Engineer: How does a small helical protein grip a mostly helical surface where aromatic and aliphatic side chains mingle with glutamines and acids? It has to cover the greasy parts without stranding the polar ones. Our target is the putative beta-lactamase HcpC from Neisseriaceae.

Target sequence: MTTETQETGLAAYLNGDFATALAEWTKLAEEGNAQAFHNLAILYQNGEGVEQSDEKAIEWCEKAAEAGVIKAQTHLGFLLLQDGQPEKAATWFTQSAEEGDVDAQFQLGMMYHMGEGVAQDNEEAADWFEAAALQNHSDAQFNLGVLYAQGQRFHHARHWWQKAAELSNESAQDALAQLDEAGV

Starting minibinder: MLKDMTPREKFEYSKEQFEKLGYKGFMENIMGDSDVDNLSDEEYEKAVKLQKIVFKIVEKNFFRR

Predicted structure:
Amino acid sequence: MTTETQETGLAAYLNGDFATALAEWTKLAEEGNAQAFHNLAILYQNGEGVEQSDEKAIEWCEKAAEAGVIKAQTHLGFLLLQDGQPEKAATWFTQSAEEGDVDAQFQLGMMYHMGEGVAQDNEEAADWFEAAALQNHSDAQFNLGVLYAQGQRFHHARHWWQKAAELSNESAQDALAQLDEAGV
Amino acid sequence: MLKDMTPREKFEYSKEQFEKLGYKGFMENIMGDSDVDNLSDEEYEKAVKLQKIVFKIVEKNFFRR
């Protein structure tokens, strides 16, 4: 069991001792520890204890994602977007979103809404936004409300905008204020 | 034809239809809804206001740059 060694590498990392964090996590990675793959990806992404490299960050993050680390699947999705690979990013976001990762659900909703990496599809976008909205992601609640409003379903739109506004979402507060000011 | 447009292009086309043909034309041509004639004058005026608000919200939050 590598829990103590992960804590040692994490403690070193939090103290800014990146050389120790790198050494500890490299050893754990050689032993097949999936969380260590993800931690190494973070070191390379930020250039902490190593020369910064997006390519190596993606490589290590992919190893963690393939091993089933859900946060690494989401992280890899963002790295691939930044690297200009939106189709592959959507595949990884889908895997983590299916496991309930709220950030992946929201991002996938945005990708379907804009047709980035997937064919544009507002029904699919609404399904993913709803998954995130049910987890109280306020931007997803707001966007789901917008999709309902575009479909002329204003009762549903108000419902979701009210929930987002209760979470201090400024766009939802503004949308509700505009409806109230116009007398509708 | 609409399926070949980007989301921004679809949005701009929808606004153009609303501006050129009014709410009734927009509903018939974009939304595929021919039941607009069943609205009272008051219901129609509210629907027009709501659609204008939707265009404003969508533009501000999805297509600003």

Analyst: Its third helix makes most of the contacts. All structures and binding effects here are computed, not measured, and may be mistaken. The best design so far is the template for each round's swaps.

Engineer: What does K56R+F62W do to the binder?

Analyst: It is expected to enhance affinity and becomes the template. On helix 3, R56 keeps lysine's hydrogen bond to target Q178. W62 gives up target M110, retains H113, N143 and V146, and reaches L147 and Q150. It also hydrogen-bonds to N143, which phenylalanine cannot. That suggests the indole drives the gain, though neither swap is isolated.

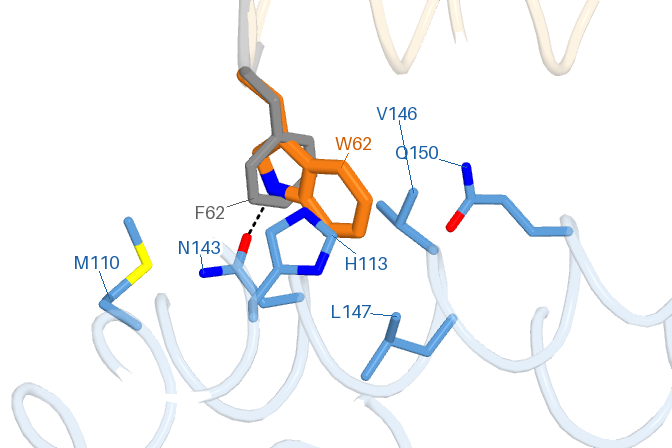
F62W near target H113, N143 and V146, with the old side chain gray, the new one orange and target residues blue. Throughout, dashed lines are the polar contacts of just the one model drawn; the description keeps to bonds found in a majority of the models.

Engineer: And L50R+K60R+N61S, all on helix 3?

Analyst: Predicted binding is essentially unchanged, so the template stays. R50 lies against target F154 and V184 as leucine does, plausibly using its aliphatic stem. R60 preserves the salt bridge to target D174. S61 still touches target F142 but loses the hydrogen bond to S171.

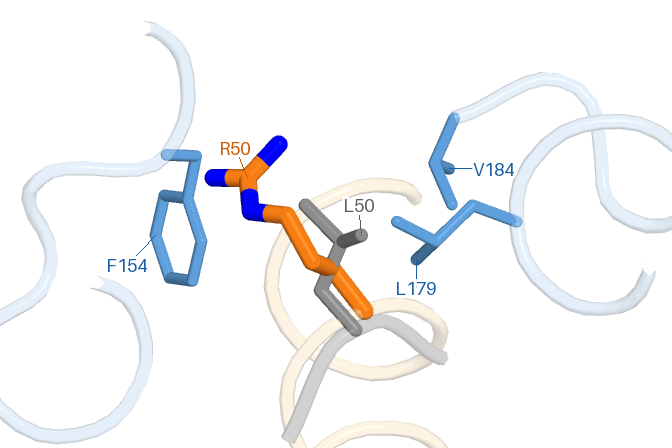
L50R beside target F154, L179 and V184.

Engineer: What about L50F+N61Y?

Analyst: The pair is predicted to stabilize the complex, and both carry forward. F50 keeps target F154 and trades V184 for W161 and L179, hydrophobic company that suits a ring. Y61 spans target F142, S171 and D174, with its hydrogen bond going to D174 instead of S171. Either or both could be responsible.

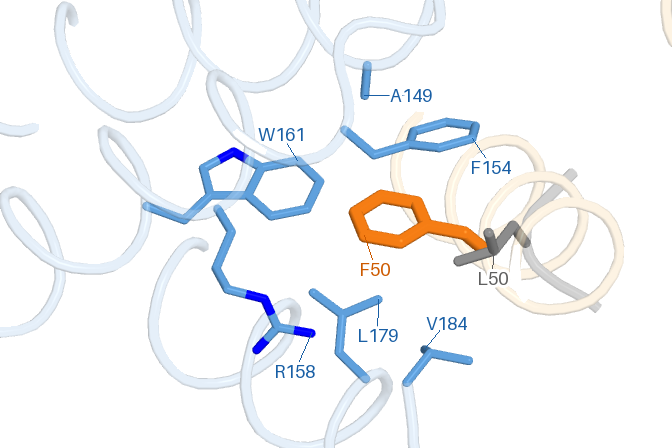
L50F among target F154, W161 and L179.

Engineer: On helix 2, Y23I+M27L?

Analyst: Predicted binding is reduced, and neither is kept. Binder Y23 hydrogen-bonds to Q152 in a target loop, whereas isoleucine has no polar group and makes no lasting contact. L27 touches Q152 as methionine does. The lost bond is a plausible cause, although binder F50 also slips away from target W161.

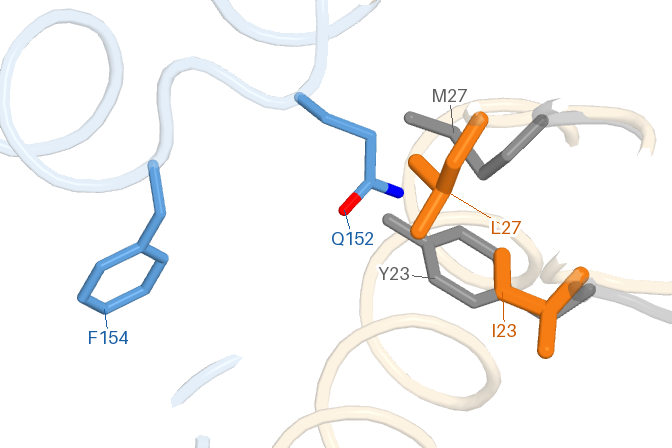
Y23I+M27L near target Q152 and F154.

Engineer: How does P7G+F26R fare?

Analyst: It is expected to reduce affinity sharply, so the template stands. In the template, P7 on helix 1 rests against target Q120, and F26 on helix 2 only grazes Q152. The variant cannot be placed reliably. Glycine's flexibility or arginine's charge might disturb the binder's own fold, but those slight contacts don't settle it.

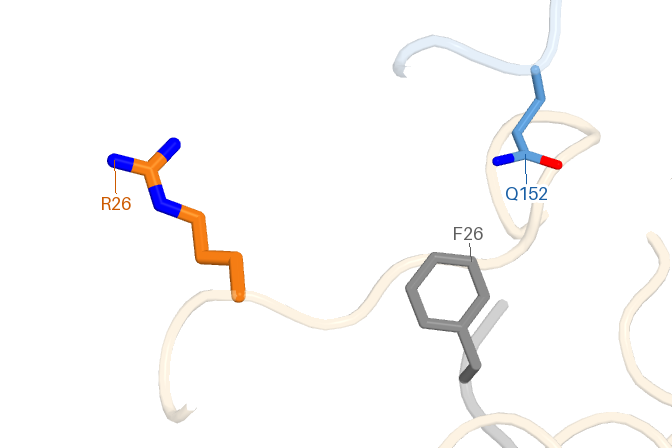
F26R near target Q152, with the variant overlaid on the earlier pose.

Engineer: Back on helix 3, F50V+W62L?

Analyst: These are predicted to destabilize the complex greatly and are discarded. V50 touches target F154 and V184 but falls short of W161 and L179. L62 retains only target H113 and V146, losing the N143 hydrogen bond. Both side chains shrink, so thinner coverage at both ends of the site is a likely explanation.

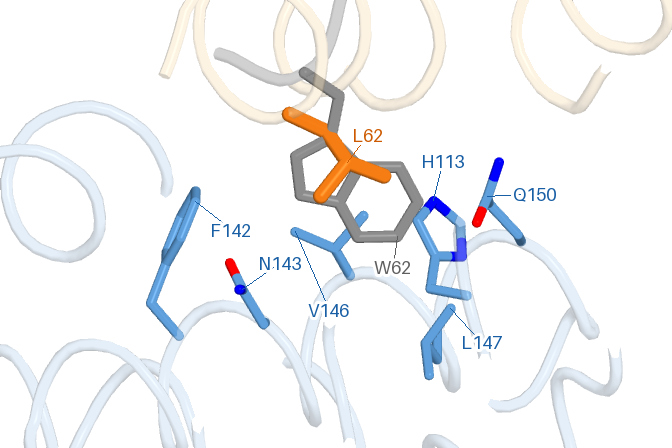
W62L beside target H113, N143, V146 and L147.

Engineer: Suppose W62 stays, with F50V+Y61N?

Analyst: Predicted binding is again much reduced, leaving the template in place. V50 makes the same trade as before. N61 recovers its bond to target S171 but gives up D174. Even with W62 present, the interface seems to depend on one or both of the removed rings.

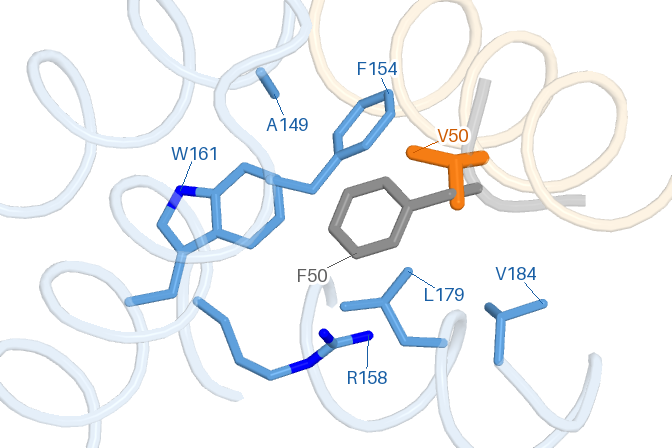
F50V among target F154, W161, L179 and V184.

Engineer: And F50A+R56T?

Analyst: That is expected to reduce affinity and is not adopted. A50 reaches only target F154, and T56 merely brushes Q178, without arginine's hydrogen bond. Alanine is smaller than valine, yet this loss is milder. That hints that the swaps at binder positions 61 and 62 contribute to the steeper drops.

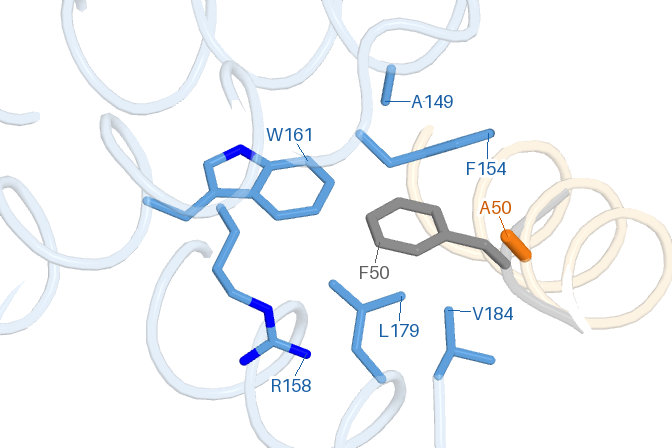
F50A beside target F154, W161 and L179.

Engineer: What happens with I57K+W62Y?

Analyst: The complex is predicted to be strongly destabilized, so neither goes forward. No dependable arrangement emerges. Template I57 sits against target F142 and A175, a nonpolar spot where burying lysine's charge would probably be costly. Tyrosine may also fail to reproduce W62's bond to target N143.

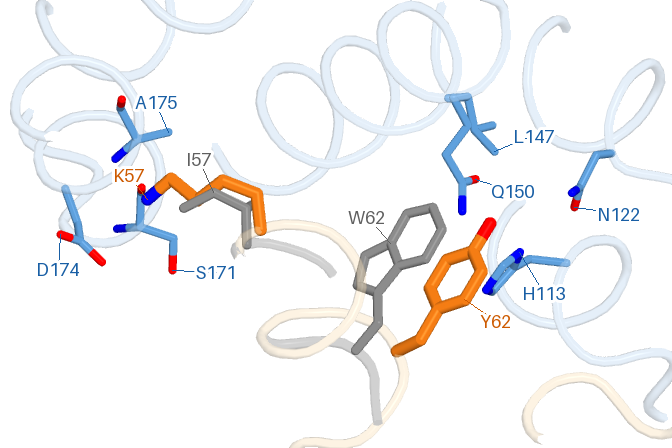
I57K+W62Y overlaid on the earlier pose, near target H113, L147, D174 and A175.

Engineer: Across the three helices, K10Q+N29K+F63Y?

Analyst: Predicted binding is improved, making this the template. Y63 hydrogen-bonds to target H113, where phenylalanine has no stable contact. Q10 drops lysine's bond to target Q120, position 29 has no regular partner before or after, and W62 lets go of target Q150. The added hydroxyl is the most visible explanation, but the other swaps could act indirectly.

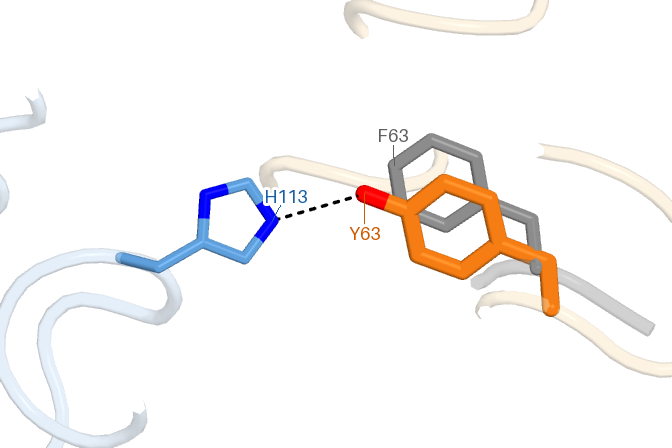
F63Y beside target H113.

Engineer: From there, F50M+Y63E?

Analyst: This combination is expected to reduce affinity and is set aside. In this template F50 touches target F154, W161, L179 and V184; methionine keeps all but W161. E63 loses the bond to target H113. Binder Y61 also leaves target F142 and S171, and Y23 loses its bond to Q152, so the cost may be spread widely.

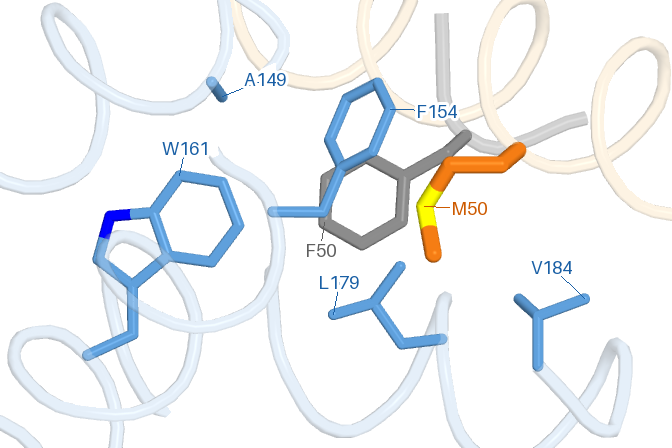
F50M among target F154, W161, L179 and V184.

Engineer: What of P7S+F50I+W62L?

Analyst: Predicted binding is greatly reduced, and the template holds. S7 bonds to the backbone of target H113 but gives up proline's contacts with M114 and Q120. I50 misses target W161 and L179, and L62 scarcely meets H113. Once more, smaller aliphatic side chains appear to be poor stand-ins for the rings.

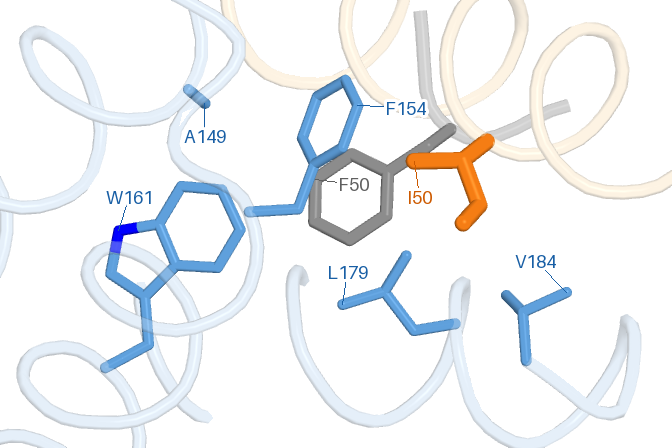
F50I beside target F154, W161, L179 and V184.

Engineer: And K49F+Y63S?

Analyst: They are predicted to destabilize the complex severely, so we keep the template. The variant's placement is uncertain. Template K49, on helix 3, leans on target V184, and serine at 63 is probably too short for tyrosine's bond to H113. Those contacts alone don't explain so large a drop.

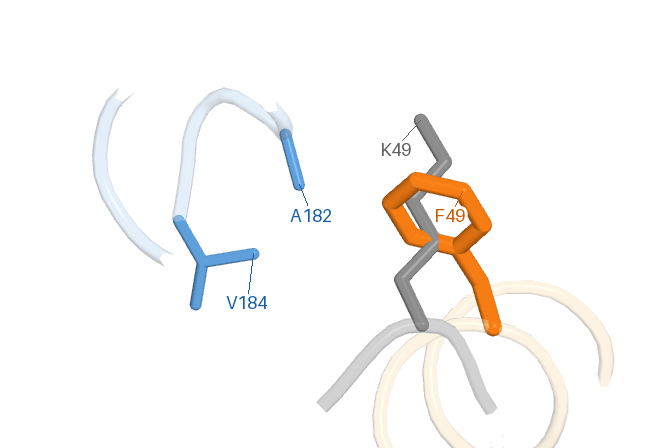
K49F near target A182 and V184.

Engineer: How about V58D+Y61R?

Analyst: A large reduction in affinity is expected, and both are dropped. There is no trustworthy model of the new contacts. Template V58 nestles against target Q150, where aspartate might be stripped of water without a compensating charge. Arginine could in principle pair with target D174, but lacks Y61's ring for F142.

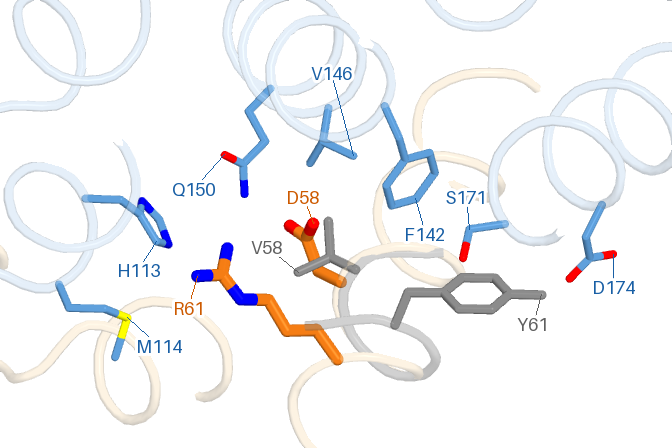
V58D+Y61R overlaid on the earlier pose, near target F142, Q150 and D174.

Engineer: What does K49M+R56Y+Y61S give?

Analyst: Much reduced predicted binding, so the template is retained. M49 moves from target V184 to A182. Y56 lies against target Q178 and bonds to D174 instead, while S61 keeps only F142. Binder F50 also loses target W161. A bond to D174 from another position apparently cannot offset these changes.

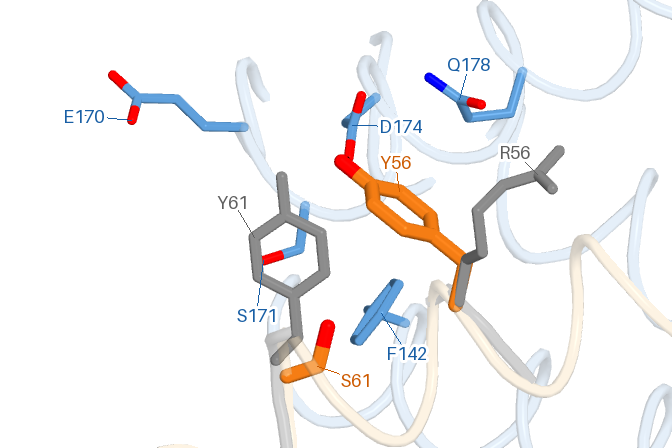
R56Y+Y61S near target F142, D174 and Q178.

Engineer: And I53K+Y61M?

Analyst: The pair is predicted to destabilize the complex heavily and is not carried forward. Its binding geometry is unresolved. Template I53, on helix 3, contacts target Q178 and L179, so lysine would bring charge to a partly greasy surface. Methionine cannot supply Y61's hydrogen bond to target D174. Either could contribute.

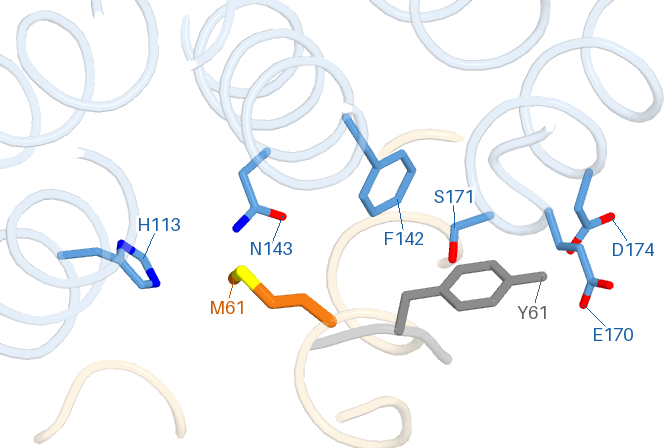
Y61M overlaid on the earlier pose, near target F142, S171 and D174.

Engineer: Which design comes out best overall?

Analyst: The one carrying K10Q+N29K+L50F+K56R+N61Y+F62W+F63Y. Its predicted binding is greatly improved over the start, and its interface is modelled with confidence.

Final sequence: MLKDMTPREQFEYSKEQFEKLGYKGFMEKIMGDSDVDNLSDEEYEKAVKFQKIVFRIVEKYWYRR

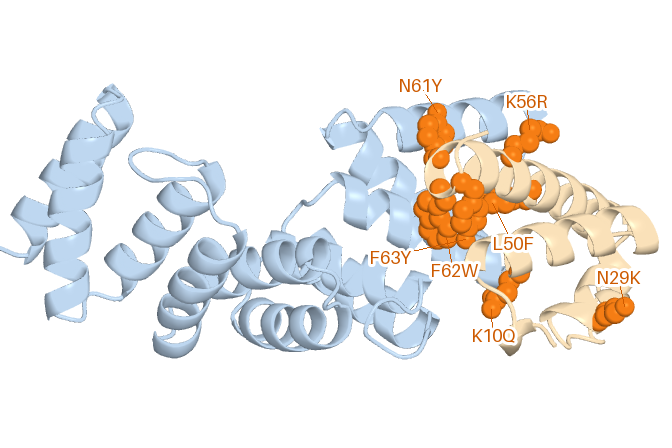
The final complex, with the target pale blue, the binder pale orange and side chains that differ from the start as orange spheres.

Engineer: So what does this target want from a binder?

Analyst: The predictions favor a helix whose aromatic side chains match their surroundings. Binder F50 covers the hydrophobic patch of target F154, W161 and L179. Where the surface is mixed, they favor rings that also hydrogen-bond: binder Y61 to target D174, W62 to N143, and Y63 to H113. Between F50 and that cluster, binder I53, V54, I57 and V58 provide nonpolar contact. Long basic side chains at binder 56 and 60 meet target Q178 and D174, while binder Y23 and Q51 bond to target Q152.

The predictions disfavor shrinking those rings, putting charge at binder 53, 57 or 58, and changing P7 or F26, though each lesson rests on swaps made in combination.